# Reshaping a minibinder for 7-carboxy-7-deazaguanine synthase

The starting design was a 67-residue helical minibinder that laid its first two helices against a bacterial 7-carboxy-7-deazaguanine synthase. Every structure and outcome here is a computer prediction, with nothing measured.

Target sequence: MDKLRITEIFYSLQGETKTVGLPTVFVRLTGCPLRCHYCDTPYAFYGGQSLLLEDVVHQVASYQTRYVTVTGGEPLAQPACLPLLQRLCDLNYRVSLETSGALDISNVDPRVIKIVDVKTPGSKEMARNRFGNFEYLLPHDQVKFVICDRRDYEWAKDIINRYDLISRAEVLFSPSHEQLDKQQLADWIVEDRLSVRFQLQLHKYVWGDVRGK

Starting binder: MTEIDFMVQFFEAEAKVEDLPNWEEAEEAFEEVFREAGEAKTDEEFEEAAEELRQLLIDNGFSHLIQ

Structure prediction before any mutation:
């Protein structure tokens, strides 16, 4: 039987991505091989509880909603993440996967909307990027850069151009909460006429840094 | 062993630990190593947990997971 180590399952508003603002069930898988400087979910690195895949699906169903975000830590570190995603899609959920981009995404069910983070220099985990993943992006997928400073911004523009990311998926820039002034990032995007989506982390703006929201 | 290797190897083994004849003892040992890795404050403490994981993988028939 497939098992997953789960940090939390909760119902809240999606704070980012295309489904921002929609009531969503979050399934946070335990374990992250990265220690990004701007990480806001360090409580998901270790701990957690081992649950059967069937029990996770049952808990998701109890919220009676269409939207599920599988996140973590790094959910792809767990072998059962792939069958979980497939099972949720088979049950007709609209499924998003939030992943660090450090592990191979090629085997993720194509029905899943992949939100792939790209680790900037400011993250201190830039070396962990798996740029080969970009070949597996689909038009409904999203690529997210958390921008800590001007250096990150210029670096992200270079990556976008080098890999032609805008043609592959929707590209999102978010300011690192409390590190970069959101107004400043917005000004840079507008000034440069950069074709990316500016995105705030809605839940942090609404509730602050509260676990389970 | 990197933290990526640690996480991948740990979760691959954890997914199969209940197939072991001594699974309750093995599960407890794997859980302890995961907790120790989470409590590590230094690279040396993490490397100690990683070496313990390596030994558990060998002892429980998961040596094929070791890189």
């Amino acid at each position: 039987m497939d098992k997953l180590r789960i940090t939390e399952i909760f119902y809240s508003l999606q704070g980012e991505t295309k489904t921002v603002g929609l009531p969503t069930v979050f399934v946070r898988l335990t374990g992250c091989p990265l220690r990004c400087h701007y990480c806001d979910t360090p409580y998901a690195f270790y701990g957690g509880q081992s649950l059967l895949l069937e029990d996770v699906v049952h808990q998701v169903a109890s919220y009676q909603t269409r939207y599920v975000t599988v996140t973590g830590g790094e959910p792809l570190a767990q072998p059962a993440c792939l069958p979980l995603l497939q099972r949720l899609c088979d049950l007709n959920y609209r499924v998003s996967l939030e992943t660090s981009g450090a592990l191979d995404i090629s085997n993720v069910d194509p029905r899943v909307i992949k939100i792939v983070d790209v680790k900037t220099p400011g993250s201190k985990e830039m070396a962990r990027n798996r740029f080969g993943n970009f070949e597996y992006l689909l038009p409904h997928d999203q690529v997210k850069f958390v921008i800590c400073d001007r250096r990150d911004y210029e670096w992200a523009k270079d990556i976008i151009n080098r890999y032609d990311l805008i043609s592959r998926a929707e590209v999102l820039f978010s300011p690192s909460h409390e590190q970069l002034d959101k107004q400043q990032l917005a000004d840079w995007i507008v000034e440069d006429r950069l074709s990316v989506r500016f995105q705030l982390q809605l839940h942090k703006y609404v509730w602050g840094d509260v676990r389970g929201k | 062993m990197t933290e990526i290797d640690f996480m991948v190897q740990f979760f691959e083994a954890e997914a199969k630990v209940e197939d072991l004849p001594n699974w309750e003892e093995a599960e407890e040992a794997f859980e302890e190593v995961f907790r120790e890795a989470g409590e590590a404050k230094t690279d040396e403490e993490f490397e100690e947990a990683a070496e313990e994981l390596r030994q558990l993988l060998i002892d429980n028939g998961f040596s094929h997971l070791i890189q």

Along helix 1, the binder's I4, M7 and F11 covered target loops around P33, G31 and A77. From helix 2, F34 rested against the target's R5, T30, Y46 and G47. Binder glutamates formed salt bridges with the target's K3, R5 and R35.

## Step 1: E to M at position 14

The binder's E14 formed a salt bridge with the target's R5. The model predicted that methionine strengthened the interface, and this became the best design so far.

M14 had no lasting target contact, but binder residues T2 and V8 picked up the target's R128 and L103, while F11 lost G31. The salt bridge may have been dispensable because the binder's E31 also paired with R5.

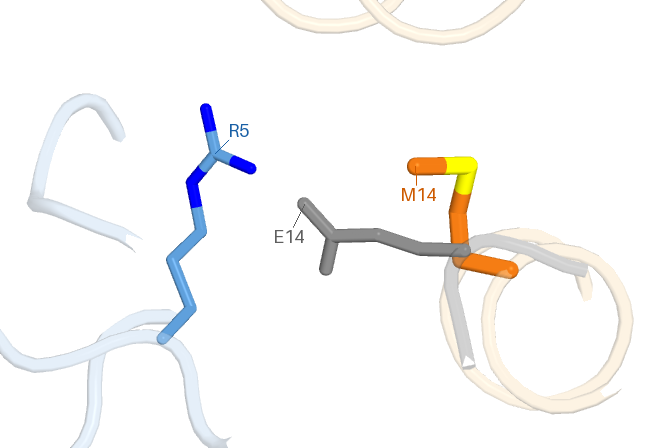
E to M at position 14 near the target's R5, with the old side chain gray, the new one orange and target residues blue. In every panel, a dashed line is a polar contact in that particular model; the text follows the consensus of the predictions, so the two can differ.

## Step 2: F to Q at position 10, F to L at 11, F to Y at 34

The binder's F10 grazed the target's R5, F11 lay against R5, A77 and Q78, and F34 against R5, T30 and Y46. The predicted binding verdict was far worse.

The model could not place this variant reliably. Changing three phenylalanines probably disrupted much of the nonpolar face, though no single replacement could be blamed.

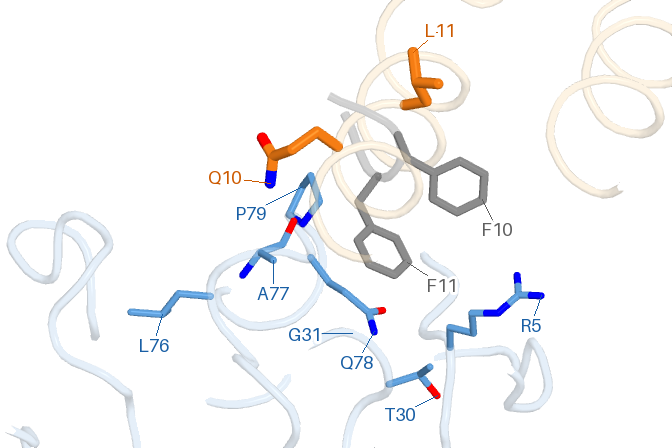
F to L at position 11 and F to Q at 10, laid onto the earlier pose near target residues R5, A77 and Q78.

## Step 3: M to D at position 7, E to A at 28

The binder's M7 touched the target's G31, P33 and Y46, while E28 had no regular partner. According to the structural model, the pair decreased binding.

D7 hydrogen-bonded to the backbone of the target's C32, A28 stayed out of contact, and the binder's T2 lost R128. The new bond may not have repaid the lost packing, although alanine could also have contributed.

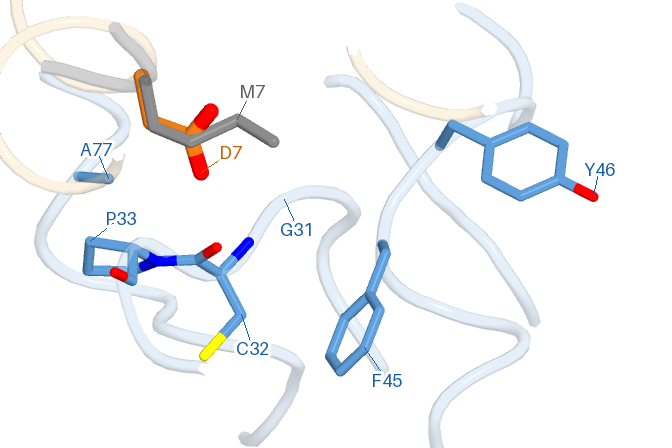
M to D at position 7 beside target residues G31, C32, P33 and Y46.

## Step 4: E to D at position 12

The binder's E12 only brushed the target's P79. Aspartate left predicted affinity about as it was, and glutamate was retained.

D12 brushed the same proline, suggesting that this edge position tolerated a shorter side chain of the same charge.

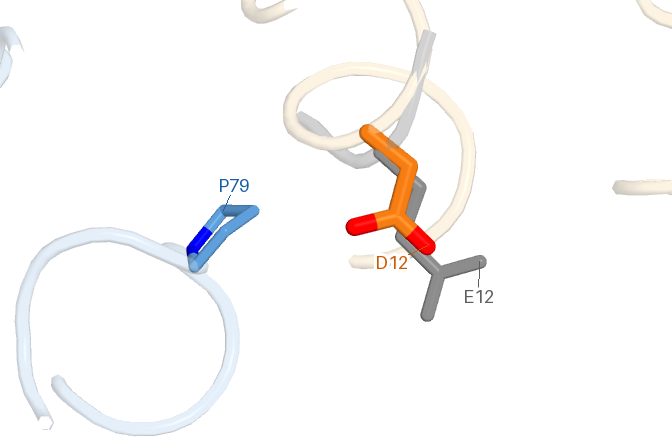
E to D at position 12 beside the target's P79.

## Step 5: E to A at position 3, F to H at 10, F to Y at 11

The binder's E3 leaned on the target's P33, F10 skimmed R5, and F11 met R5, A77 and Q78. When these replacements were modeled, the complex was severely destabilized.

No dependable pose emerged. Tyrosine's hydroxyl might have fitted poorly where F11 sat, but the other two replacements clouded that reading.

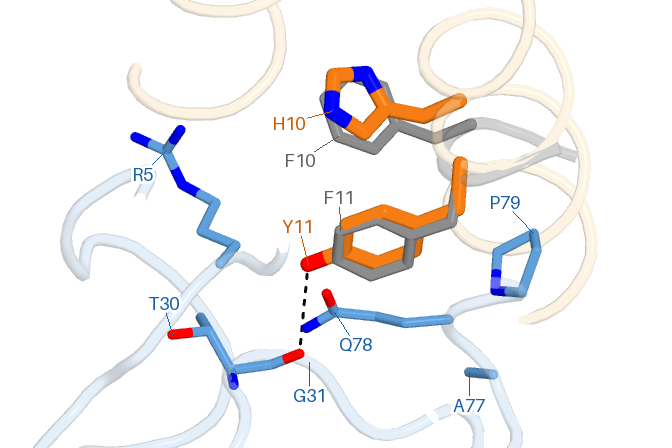
F to Y at position 11 and F to H at 10, with target residues R5, A77 and Q78.

## Step 6: E to L at position 12

The binder's E12 still sat at the fringe of the target's P79. Leucine was predicted to hinder binding.

L12 packed more fully against the proline, but the binder's T2 and V8 lost the target's R128 and L103. A local gain apparently cost contacts further along the helix.

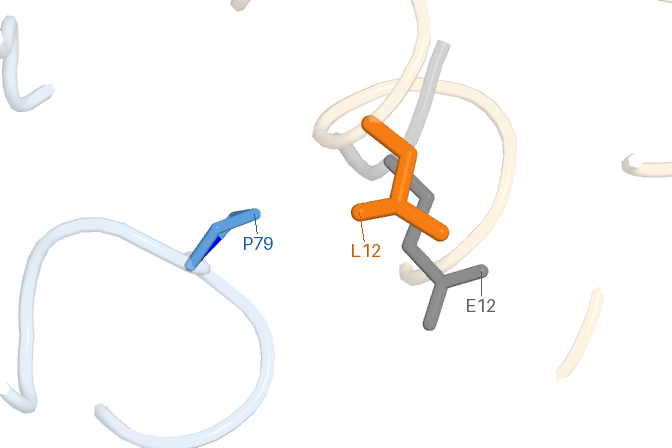
E to L at position 12 beside the target's P79.

## Step 7: M to Q at position 7

The binder's M7 covered the target's G31, P33 and Y46. The model said glutamine weakened the interface.

Q7 kept G31 and hydrogen-bonded to the backbones of C32 and F45, and the binder's E27 gained a salt bridge with K3. However, binder residues T2, E3 and V8 all lost packing, which may have outweighed the polar gains.

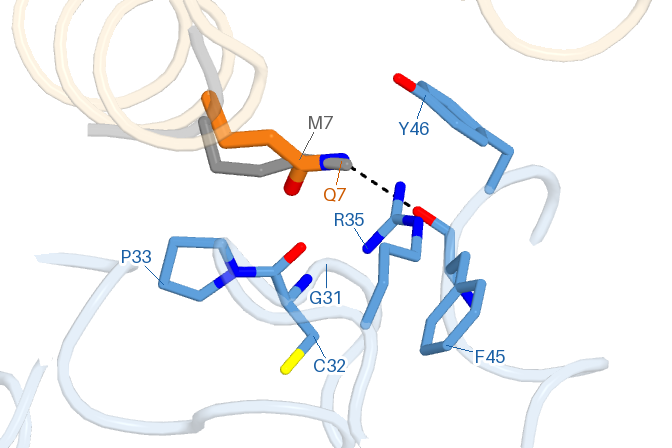
M to Q at position 7 among target residues G31, C32, P33, F45 and Y46.

## Step 8: F to Y at position 6, V to I at 8, F to M at 11

The binder's F6 grazed the target's Y46, V8 touched L103, and F11 sat against R5, A77 and Q78. The computed verdict on binding was much worse.

The binder's placement became uncertain. Flexible methionine may have been a poor substitute for a flat ring, though it was not tested alone.

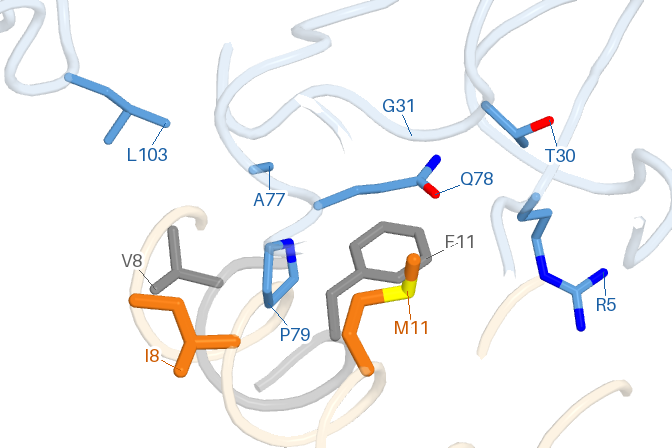
F to M at position 11 and V to I at 8, with target residues R5, A77, Q78 and L103.

## Step 9: F to I at position 6, F to S at 11, G to F at 38

The binder's F6 and G38 both lightly touched the target's Y46, while F11 held its place at R5, A77 and Q78. According to the model, the trio sharply decreased binding.

There was no trustworthy pose to inspect. All four variants that replaced F11 fared this way, pointing to it as an anchor, although each carried other replacements.

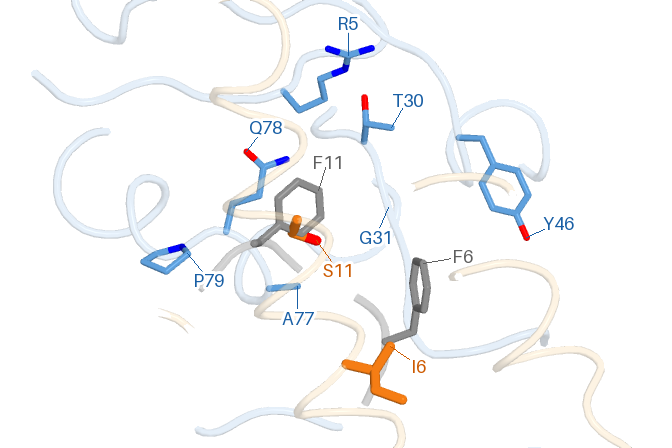
F to S at position 11 and F to I at 6, with target residues R5, Y46, A77 and Q78.

## Step 10: I to L at position 4, Q to M at 9

The binder's I4 nestled against the target's P33 and L103, and Q9 had no consistent contact. The pair improved predicted affinity, and both were carried forward.

L4 kept the same partners, M9 stayed off the target, and the binder's T2 lost R128. These contacts did not explain the gain. Leucine generally suits a helix better than isoleucine does, which may have helped.

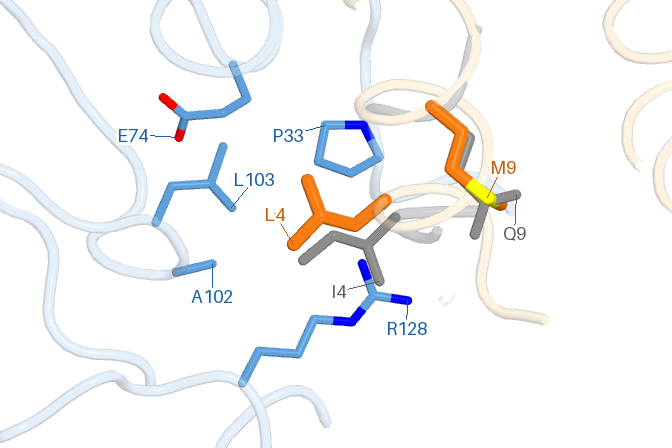
I to L at position 4 and Q to M at 9, with target residues P33 and L103.

## Step 11: E to H at position 3, M to D at 7, E to Q at 47

The binder's E3 now touched the target's P33 and formed a salt bridge with R35. M7 touched only G31, and E47, in helix 3, had no stable contact. The modeled complex was stabilized, making this the best design so far.

H3 settled against the target's C32 and hydrogen-bonded to Y46, D7 bonded to the C32 backbone, and Q47 remained uninvolved. The binder's L4 lost P33, and A37 lost a backbone hydrogen bond to R35.

Aspartate had also appeared in the weaker variant of step 3, so its value may depend on its company. Here methionine had less packing to give up, and histidine engaged the same loop.

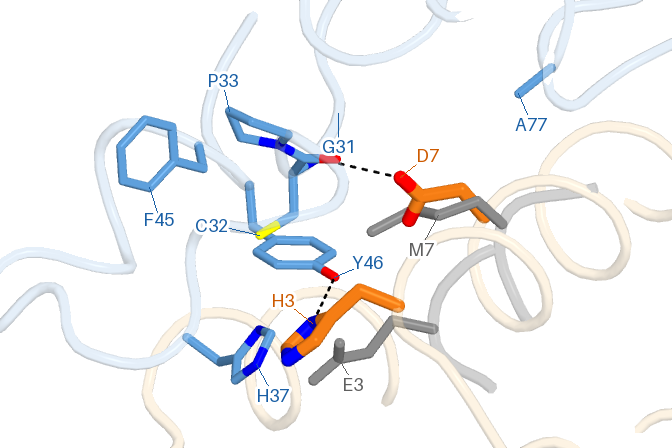
E to H at position 3 and M to D at 7, with target residues C32, P33 and Y46.

## Step 12: F to Y at position 6

The binder's F6 by now rested against the target's Y46. Tyrosine was expected to hinder binding.

Y6 made no sustained contact. The binder's H3 lost C32, and L4 traded E74 for P33. The added hydroxyl seemingly unsettled the fit at the start of helix 1.

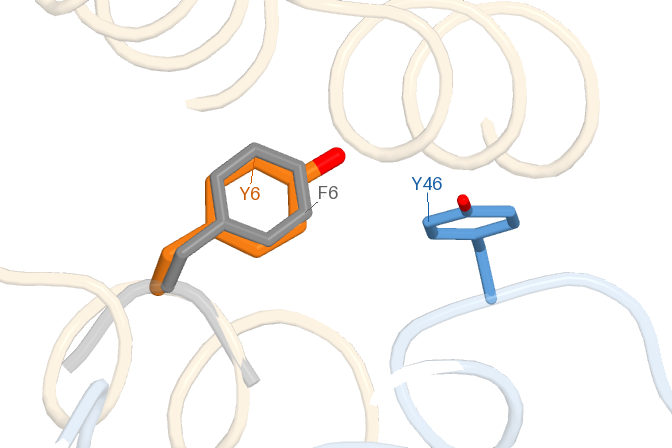
F to Y at position 6 near the target's Y46.

## Step 13: E to A at position 31, F to I at 34, E to Y at 39

The binder's E31 paired with the target's R5, F34 contacted R5, T30 and Y46, and E39 had no regular partner. The model said these replacements greatly weakened the interface.

It found no convincing arrangement. Removing a salt bridge and an aromatic ring together plausibly cost helix 2 its hold.

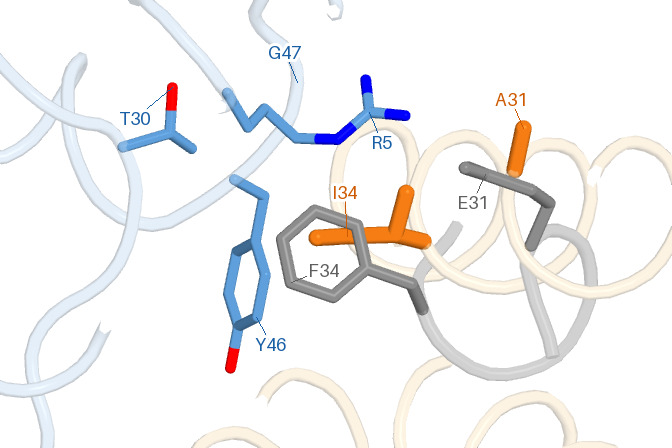
F to I at position 34 and E to A at 31, with target residues R5, T30 and Y46.

## Step 14: D to K at position 7

The binder's D7 hydrogen-bonded to the target's C32 backbone. With lysine, the predicted verdict was far worse.

K7 touched G31 but lost that bond. Lysine is long and positive, and its side chain cannot accept a hydrogen bond, all of which probably suited this loop poorly.

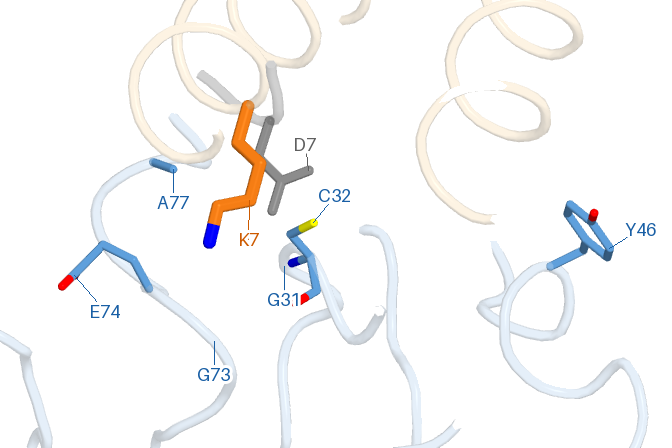
D to K at position 7 near target residues G31 and C32.

## Step 15: D to E at position 7, E to Q at 12, F to V at 34

The binder's D7 bonded to the target's C32, E12 skimmed P79, and F34 met R5, T30 and Y46. According to the structural model, the combination decreased binding.

The pose shifted. E7 kept the backbone bond and touched G31 and C32, Q12 still skimmed P79, and V34 reached only F45. The longer acid or the missing ring could have displaced the binder.

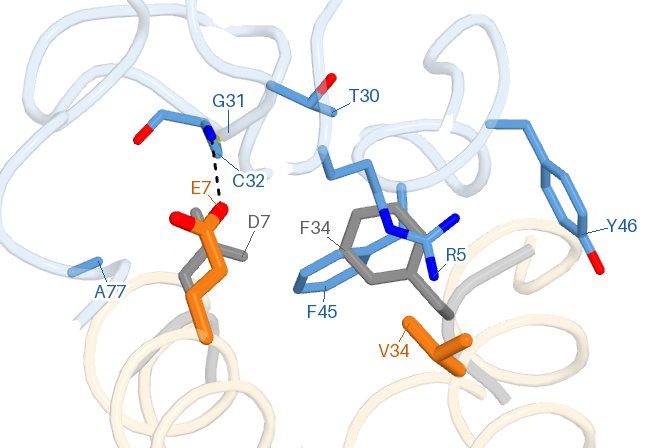
D to E at position 7 and F to V at 34, with target residues R5, C32, F45 and Y46.

## Step 16: D to S at position 7

The binder's D7 again began with its bond to the target's C32 backbone. Serine left predicted affinity essentially unchanged, and aspartate stayed.

S7 preserved the bond, while the binder's T2 gained a hydrogen bond to R128 and L4 regained P33. Short reach and hydrogen bonding appeared to matter more than negative charge.

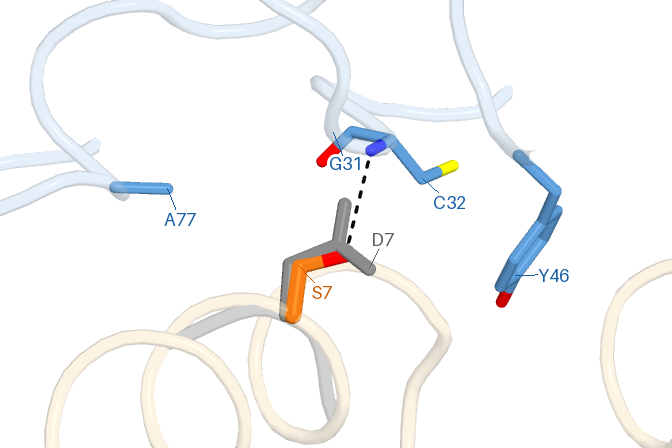
D to S at position 7 near target residues G31 and C32.

## The resulting design

The best design overall came from step 11, combining H3, L4, D7, M9, M14 and Q47. Its predicted binding was far better than the starting design's, and the model was confident in its interface.

Final binder: MTHLDFDVMFFEAMAKVEDLPNWEEAEEAFEEVFREAGEAKTDEEFQEAAEELRQLLIDNGFSHLIQ

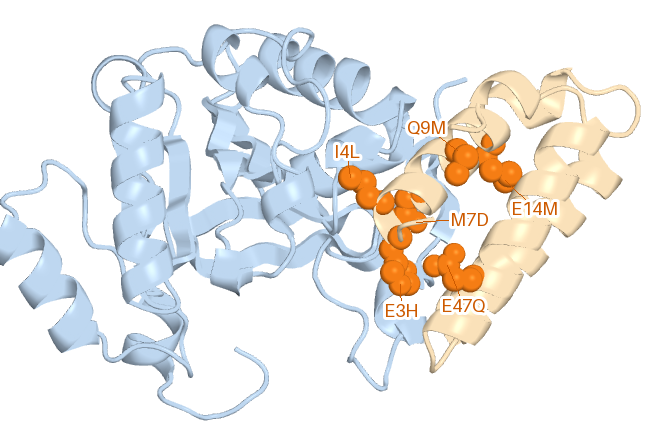
The final complex, with the target pale blue, the binder pale orange and side chains that differ from the start as orange spheres.

## What this target wants

The predictions favored phenylalanines at binder positions 11 and 34, flanking the target's R5, though that evidence came only from combined replacements. Phenylalanine also beat tyrosine at position 6, beside the target's Y46. Aliphatic L4 and V8 covered the target's L103, while E18 and E31 supplied salt bridges to its K3 and R5.

At the target's C32 loop, the favored arrangement was a short hydrogen-bonding residue, aspartate or serine, at binder position 7, with histidine at position 3 reaching the target's Y46. Position 14 needed no salt bridge, and position 12 accepted either acid.

The predictions argued against lysine at position 7, glutamine in place of methionine there, leucine at 12, and combinations that removed F11 or F34. A new contact was often a poor bargain when it loosened packing elsewhere along the helix.